Editing an antibody against UPF0235 protein E6K63_04520

The target is UPF0235 protein E6K63_04520 from Nitrospirota.

Target sequence (residues written without a prefix): MSRSSVRDSPEGAVLTVQVQPKAARTEYMGTHGDALKFRVAAPPVEGAANEALRSFLAQRFGLSKGAVVVRAGLASRRKQVLLTGVPASLVRDVLPDRPSRSESRGGNRLRDTAV

Starting antibody Fv (heavy chain H:, light chain L:, each numbered sequentially): VH: EVQLQQSGAELVKPGASVKLSCTASGFTDIVYIIHWVKQRPEQGLEWIGRIVIDLGLAKYDPKFQGKATITADTSSNTAYLQLSSLTSEDTAVYYCARLGELNYWGQGTTLTVSS VL: DIVLTQSQKFMSTSVGDRVSVTCKASQNIGSYLAWYQQKPGQSPKALIYSATTRLSGVPDRFTGSGSGTDFTLTISNVQSEDLAEYFCQQYSSSPWTFGGGTKLEIK

Modelled complex:
Amino acid sequence: MSRSSVRDSPEGAVLTVQVQPKAARTEYMGTHGDALKFRVAAPPVEGAANEALRSFLAQRFGLSKGAVVVRAGLASRRKQVLLTGVPASLVRDVLPDRPSRSESRGGNRLRDTAV
Amino acid sequence: EVQLQQSGAELVKPGASVKLSCTASGFTDIVYIIHWVKQRPEQGLEWIGRIVIDLGLAKYDPKFQGKATITADTSSNTAYLQLSSLTSEDTAVYYCARLGELNYWGQGTTLTVSS
Amino acid sequence: DIVLTQSQKFMSTSVGDRVSVTCKASQNIGSYLAWYQQKPGQSPKALIYSATTRLSGVPDRFTGSGSGTDFTLTISNVQSEDLAEYFCQQYSSSPWTFGGGTKLEIK
Repeated sequence: MSRSSVRDSPEGAVLTVQVQPKAARTEYMGTHGDALKFRVAAPPVEGAANEALRSFLAQRFGLSKGAVVVRAGLASRRKQVLLTGVPASLVRDVLPDRPSRSESRGGNRLRDTAV
Repeated sequence: EVQLQQSGAELVKPGASVKLSCTASGFTDIVYIIHWVKQRPEQGLEWIGRIVIDLGLAKYDPKFQGKATITADTSSNTAYLQLSSLTSEDTAVYYCARLGELNYWGQGTTLTVSS
Repeated sequence: DIVLTQSQKFMSTSVGDRVSVTCKASQNIGSYLAWYQQKPGQSPKALIYSATTRLSGVPDRFTGSGSGTDFTLTISNVQSEDLAEYFCQQYSSSPWTFGGGTKLEIK
């Protein structure tokens, strides 16, 4: 049985996301169960984690922030996130199940994923 | 504002190789996904492939496997398209692009393969 | 590979007219279709993504419709600056593919 952390919808890909707040850096951690796991550099309050996640995904996929929509789980660590106009196949390429740790050289944003 | 600046026109002999470049300019913006597109008058637009710059992970149309190599230099925010074993069929305008909701195209690089 | 067919290679019209450019996909692509305009001597410019959503700055006389396999770009109240070639493009699955293009001429 395959887990579905990314699916297509009429508006774009919908991601099942697990968020861990209070991280030093926002980074993608790979799949955890049926979810894409992220650590976010934000306190666990008042949508700060949602904004950190939206900004990360917007940059990663080349979207405006308005194109990244938290559809469910606004106050939960487990969320449903729409990437407007992005197919699930592209999401799987950009957010693979086991992310590379290739950016250990102290890169820019998103390169601080070497955990 | 993000702009994609491509290297200048190339005139090369059959059998040679060429490396075209595409630099995203924008002091605060990182472009994570760059596509390469070939255009010929009779064959229209052909997607060659894309690279996820942060991961160094390229994906190709099978037609261009062995012909095209897409690479990137994250420190200069530059993507490259290398074309090998050039023939007259490789004569075209080559575009780099950021596709999707935030859509940007480079100015195109004309490659002429002539004996 | 998903083939996109634009059955009309050339269309001729007059300022103020309404024209429709069609695109048929060889298999269901949902709404993962974009429309591009390319004016002579220029790079392509995206008009529509997700089949129906206009990009920022695109005039509302450009309307995308359809889903699945049959798609249409409609240009109402055609203007002289709409002289261009129009391409559809699918991004449902790799390889991403383009239609053959439709050249719109203004009489």

Every structure and outcome here comes from computation, and none has been measured in an assay.

1. Q: Would H:I30E + H:L102E strengthen the antibody's grip on the target? A: No, the predicted grip is far weaker than that of the reference, our starting design. In CDR-H3, H:L102 packs against the target loop at G62 and L63, while glutamate only grazes it and the pose shifts. A charge probably suits this nonpolar spot poorly. H:30 makes no steady contact either way, though its edit may contribute.

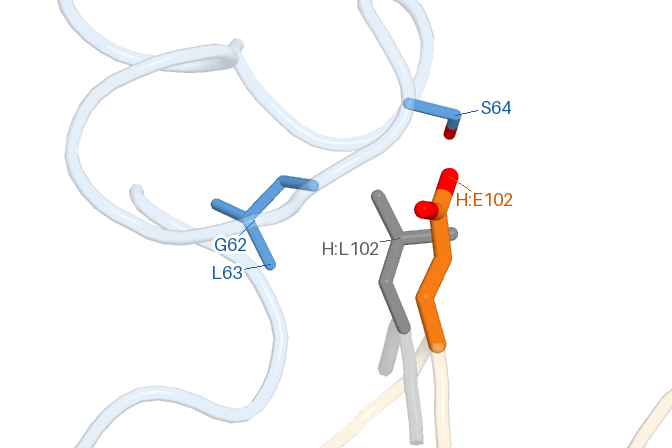
H:L102E beside G62, L63 and S64, with the old side chain gray, the new one orange and target residues blue. Dashes in these pictures mark polar contacts in a single prediction; only those that persist from model to model count as bonds in the text.

2. Q: Which binds more tightly, H:K59T + H:E101D or the reference? A: The reference does, by prediction. Threonine in CDR-H2 is too short and uncharged to keep H:K59's salt bridge to D93. H:D101 retains the hydrogen bonds to S64 and packs on L63. The pose shifts, bringing new contacts with L110, but the lost bridge looks the likelier cause.

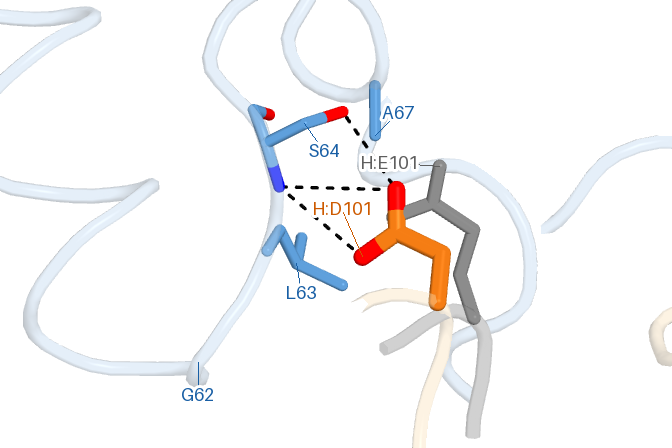
H:E101D with G62, L63, S64 and A67.

3. Q: For binding, is L:Y32W + L:S93H an upgrade or a downgrade? A: A predicted downgrade. In CDR-L1, L:Y32 hydrogen-bonds to D8 and packs against G12, V86 and P87. Tryptophan keeps that packing but loses D8, and L:H93 gives up a faint touch on S89. The pose moves and H:R50 leaves L90, so a larger ring may fit less comfortably here.

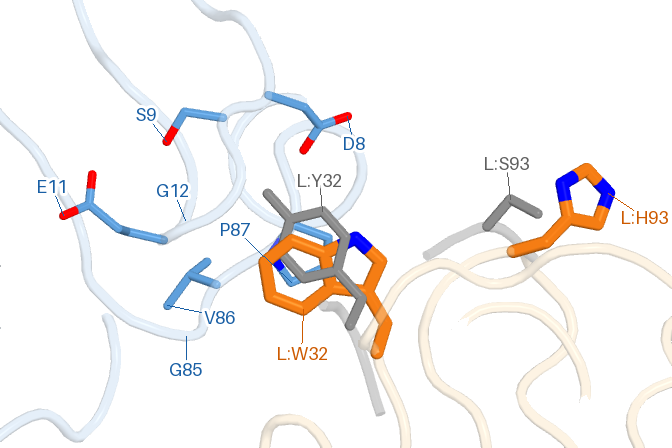
L:Y32W and L:S93H near D8, G12, V86 and P87.

4. Q: True or false: H:Y32I + H:R50I binds less tightly than the reference. A: True, it is predicted to bind less tightly. In CDR-H1, isoleucine takes over tyrosine's packing on Q59 and R60. In CDR-H2, however, H:R50's salt bridge to D93 and packing on L90 dwindle to a light touch, and the pose shifts. This again suggests that D93 wants a positive partner.

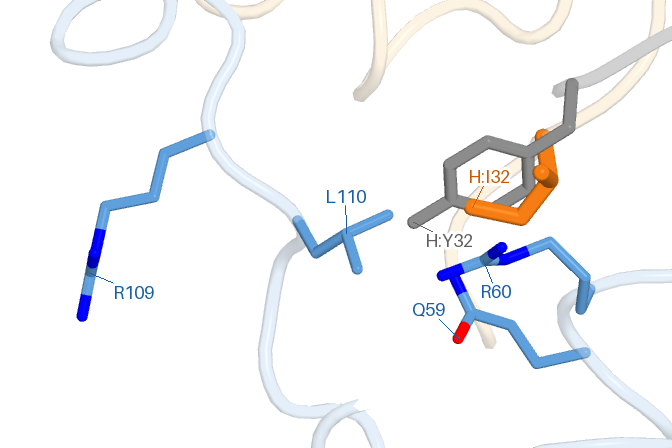
H:Y32I beside Q59 and R60.

5. Q: Does H:R50N + L:Y32R make the antibody a less effective binder? A: Yes, far less effective in the prediction. The edits remove a charged partner of D93 and the aromatic ring lying on V86 and P87. No reliable pose emerges, so we cannot say what the new side chains touch or which matters more.

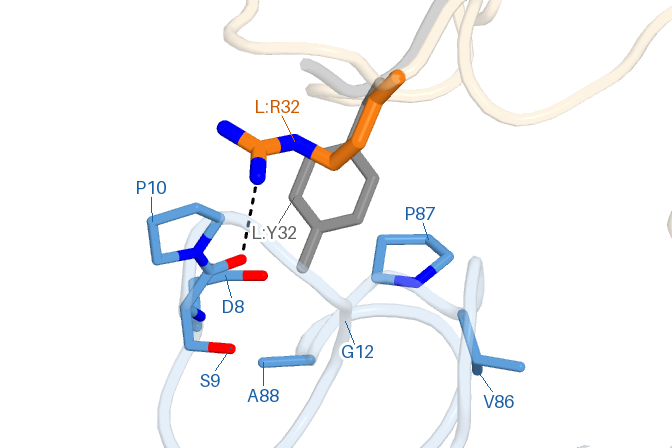
L:Y32R with D8, V86 and P87.

6. Q: Would H:Y32L + L:Y32F tighten the grip? A: No, the modelled grip weakens greatly. H:L32 loses the packing on Q59 and R60, and the pose shifts. L:F32 still lies against D8, V86 and P87, but has no hydroxyl to hydrogen-bond with D8. Either loss could matter.

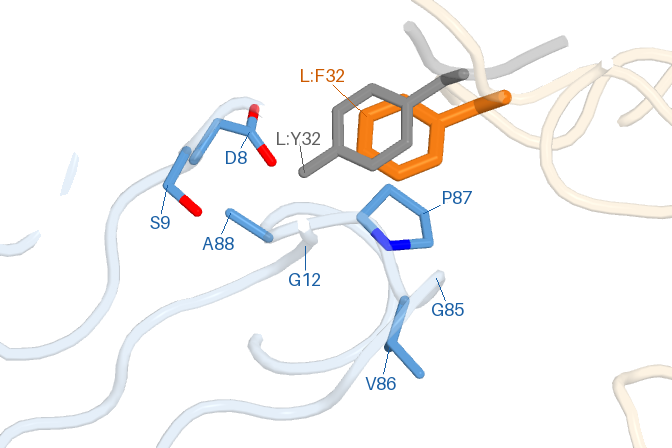
L:Y32F with D8, G85, V86 and P87.

7. Q: Compare H:Y32L + H:R98G with the reference: which holds on more tightly? A: The reference, by a wide predicted margin. H:L32 again misses Q59 and R60, although H:V31 picks them up. H:R98 only brushes G62, yet in this shifted pose its CDR-H3 neighbors suffer: H:E101 loses S64 and H:L102 loses G62. A flexible glycine may leave the loop poorly supported.

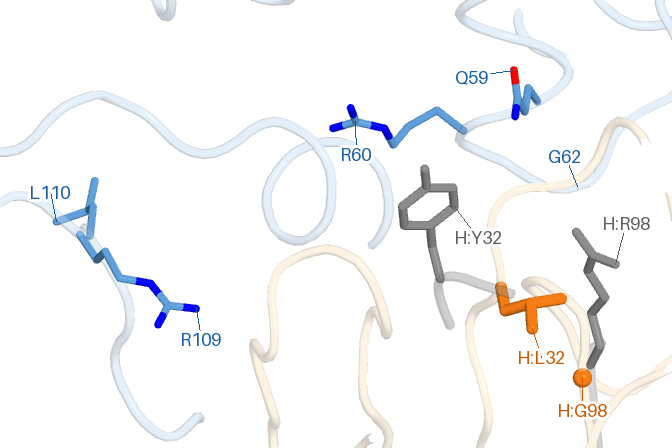
H:Y32L and H:R98G near Q59, R60 and G62.

8. Q: Is H:I53P + L:L33V an upgrade or a downgrade for binding? A: A predicted upgrade, and it becomes the reference. Neither position makes steady target contact before or after. The pose shifts so that H:V31 packs on Q59 while H:Y32 leaves Q59 and R60. Proline may stiffen CDR-H2, or valine may resettle CDR-L1, but the contacts alone do not explain the gain.

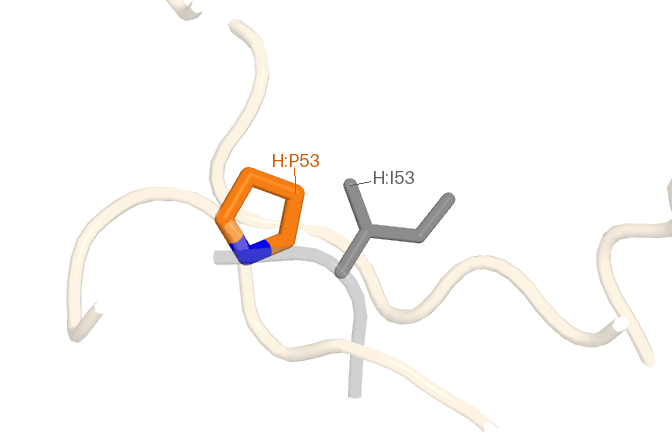
H:I53P, with no target residue close enough to draw.

9. Q: True or false: H:T28S + H:I33V binds less tightly than the reference. A: False; it is predicted to bind more tightly, and both edits join the reference. In CDR-H1, H:S28 now brushes Q59, while the smaller H:V33 keeps V94 and releases L90. Elsewhere, H:L55 gains packing on P96 and P99, and L:Y49 on L63. Trimming these side chains may let the surrounding surfaces settle together.

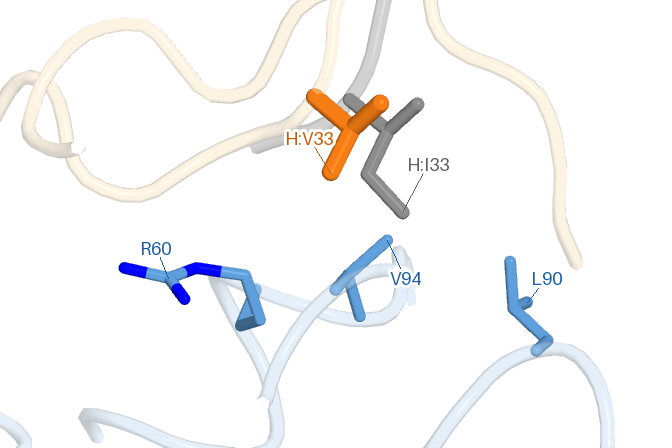
H:I33V with R60, L90 and V94.

10. Q: Does H:L99F + H:E101Q leave the antibody less effective at binding? A: No, it is predicted to be about equally effective, so the reference stays. H:99 barely reaches F61 and G62 as either residue. Glutamine keeps glutamate's hydrogen bonds to G62 and S64 and its packing on L63, suggesting the charge is dispensable. L:Y32 loses its hydrogen bond to D8 with no evident net cost.

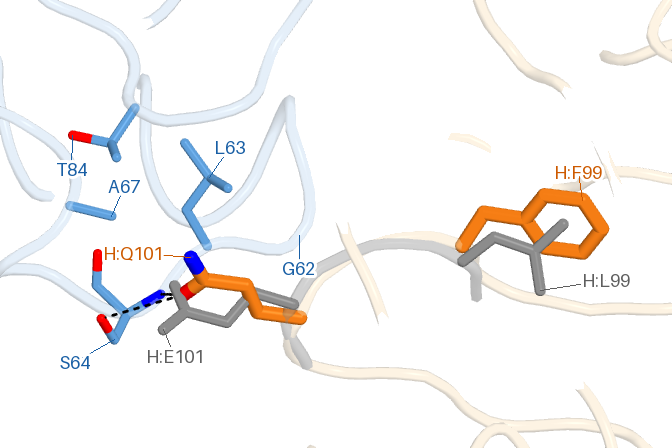
H:E101Q and H:L99F near G62, L63 and S64.

11. Q: Would H:L99F + L:S92A strengthen binding? A: No, predicted binding stays roughly where it was. The phenylalanine again finds little to pack against. In CDR-L3, L:92 hydrogen-bonds to S89 through its backbone, which alanine can do just as serine does. L:Y49 slips off L63, and the edits are not kept.

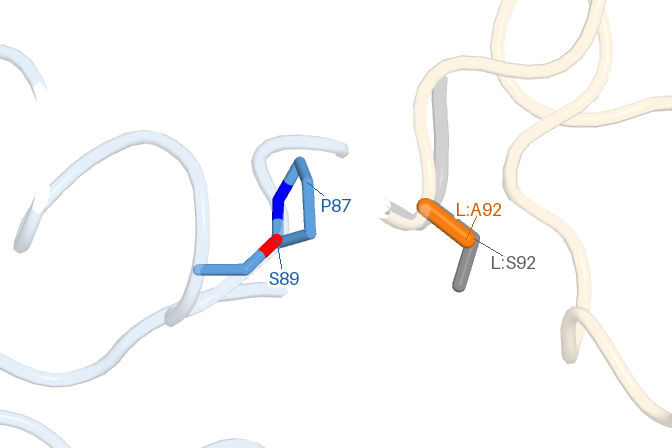
L:S92A beside P87 and S89.

12. Q: Which binds more tightly, H:V33I + H:L55Y or the reference? A: The prediction favors the reference. Restoring H:I33 adds contact with R60 alongside V94. In CDR-H2, tyrosine abandons leucine's place on P96 and P99 to pack on Y28 and hydrogen-bond to R60. As the pose shifts, H:V31 loses F56 and L:Y49 loses L63 and its bond to G85. The added bulk seems to disturb more than it supplies.

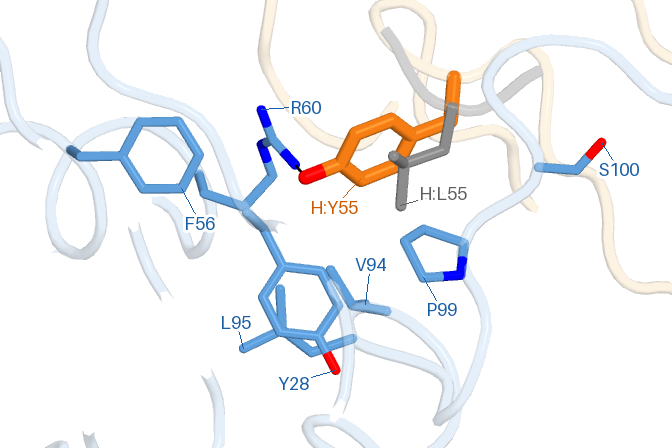
H:L55Y with Y28, F56, R60 and P99.

13. Q: For binding, is H:E101Q + L:S92A an upgrade or a downgrade? A: Neither; it is a sideways move in the prediction, and the reference stands. H:Q101 loses the hydrogen bond to the S64 side chain but keeps those to the G62 and S64 backbone. L:A92 still bonds to S89, while L:Y49 leaves L63. Contacts involving backbone appear to tolerate these modest swaps.

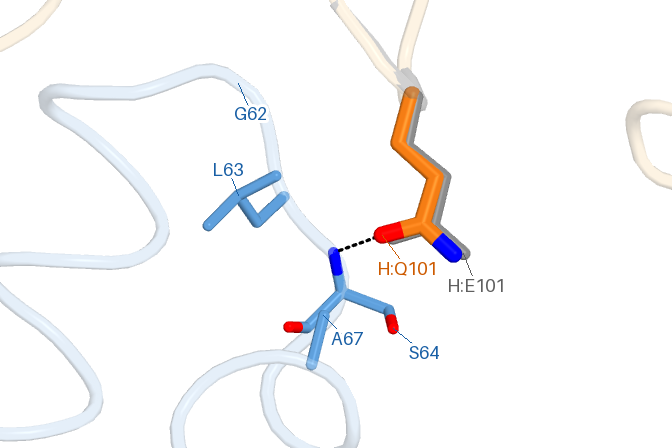
H:E101Q with G62, L63, S64 and A67.

14. Q: True or false: H:L55Y + H:R98L binds less tightly than the reference. A: True, and the predicted loss is large. This time H:Y55 stays on P96 and P99 while bonding to R60. But leucine cannot make the hydrogen bond that H:R98 now offers the Q59 backbone. The pose shifts, and H:V31 loses F56, Q59 and R60. H:D29 and H:Y32 reach Q59 instead, apparently without making up the difference.

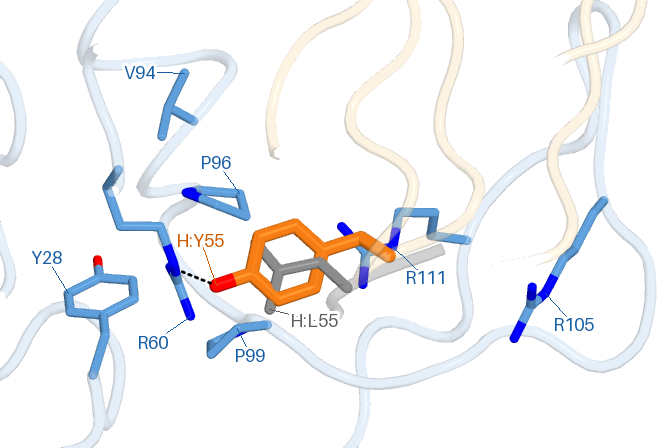
H:L55Y with R60, V94, P96 and P99.

15. Q: Does H:G56E + L:Y91I make binding less effective? A: No, predicted binding is about equal, and the reference is unchanged. In CDR-H2, glutamate adds contact with R111 near the target's C-terminus, to no clear benefit. In CDR-L3, isoleucine packs on P87 as tyrosine does, so a nonpolar surface may be enough there.

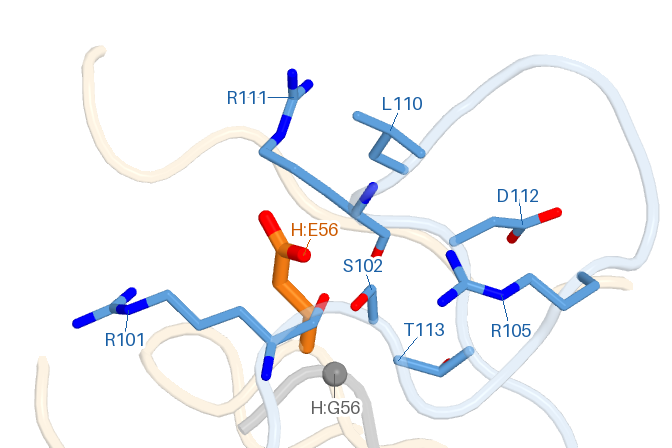
H:G56E near R105, L110 and R111.

16. Q: Would H:D54E + H:L55H strengthen the grip? A: No, the predicted grip is much weaker. The longer H:E54 keeps the salt bridge to R60. H:H55 retains P96 and bonds to the D93 backbone, but loses P99. The pose shifts, and H:V31 again loses F56, Q59 and R60 as H:Y32 moves in. Larger side chains at this CDR-H2 tip may push CDR-H1 out of place.

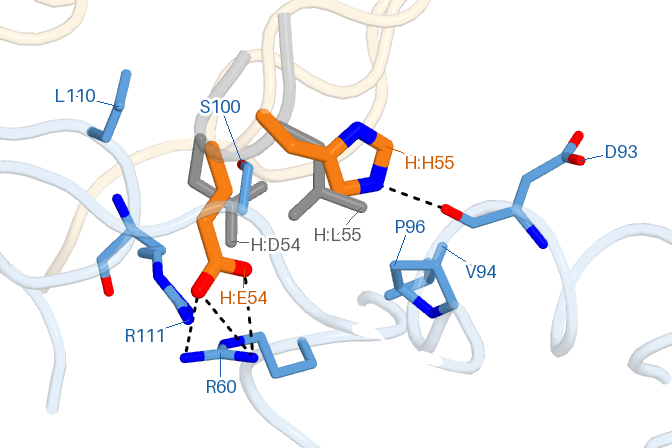
H:L55H and H:D54E near R60, D93 and P96, with the old binder laid onto the new pose.

The best design overall is design 9, carrying H:T28S + H:I33V + H:I53P + L:L33V. It is predicted to bind better than the start, with a confidently modelled interface.

Final sequence: VH: EVQLQQSGAELVKPGASVKLSCTASGFSDIVYVIHWVKQRPEQGLEWIGRIVPDLGLAKYDPKFQGKATITADTSSNTAYLQLSSLTSEDTAVYYCARLGELNYWGQGTTLTVSS VL: DIVLTQSQKFMSTSVGDRVSVTCKASQNIGSYVAWYQQKPGQSPKALIYSATTRLSGVPDRFTGSGSGTDFTLTISNVQSEDLAEYFCQQYSSSPWTFGGGTKLEIK

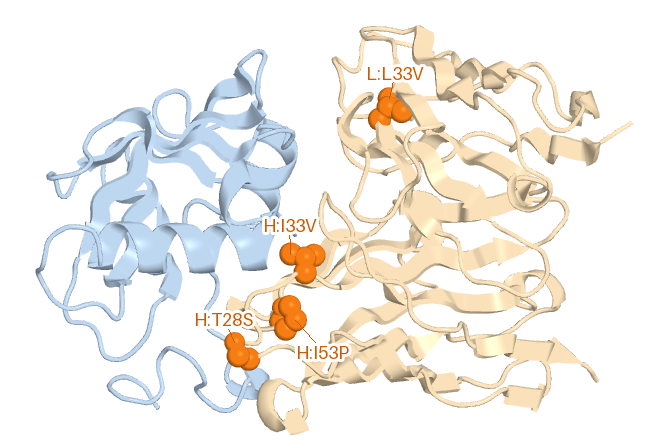
The whole final complex, with the target pale blue, the binder pale orange and side chains that differ from the start as orange spheres.

What does this target want? Edits come in pairs, so each preference is an inference. The predictions favor long, positive side chains at H:50 and H:59 facing D93, and an aspartate at H:54 facing R60. They favor compact nonpolar residues around these salt bridges: H:V31 on F56 and Q59, H:V33 and H:V52 on V94, and H:L55 on P96 and P99.

In CDR-H3, they favor arginine at H:98 for the Q59 backbone, a hydrogen-bonding glutamate or glutamine at H:101 for S64, and leucine at H:102 against G62 and L63. On the light chain, tyrosine remains the preferred residue at L:32, spanning D8, V86 and P87, while L:Y49 meets G85 and L:W96 covers L90. H:99, H:56, L:91 and L:92 tolerate the swaps tried.

The predictions argue against removing either positive partner of D93, replacing H:R98, putting a negative charge at H:102, or placing tyrosine or histidine at H:55. Both predicted gains come from small edits beside or behind the main contacts, which leave the salt bridges in place.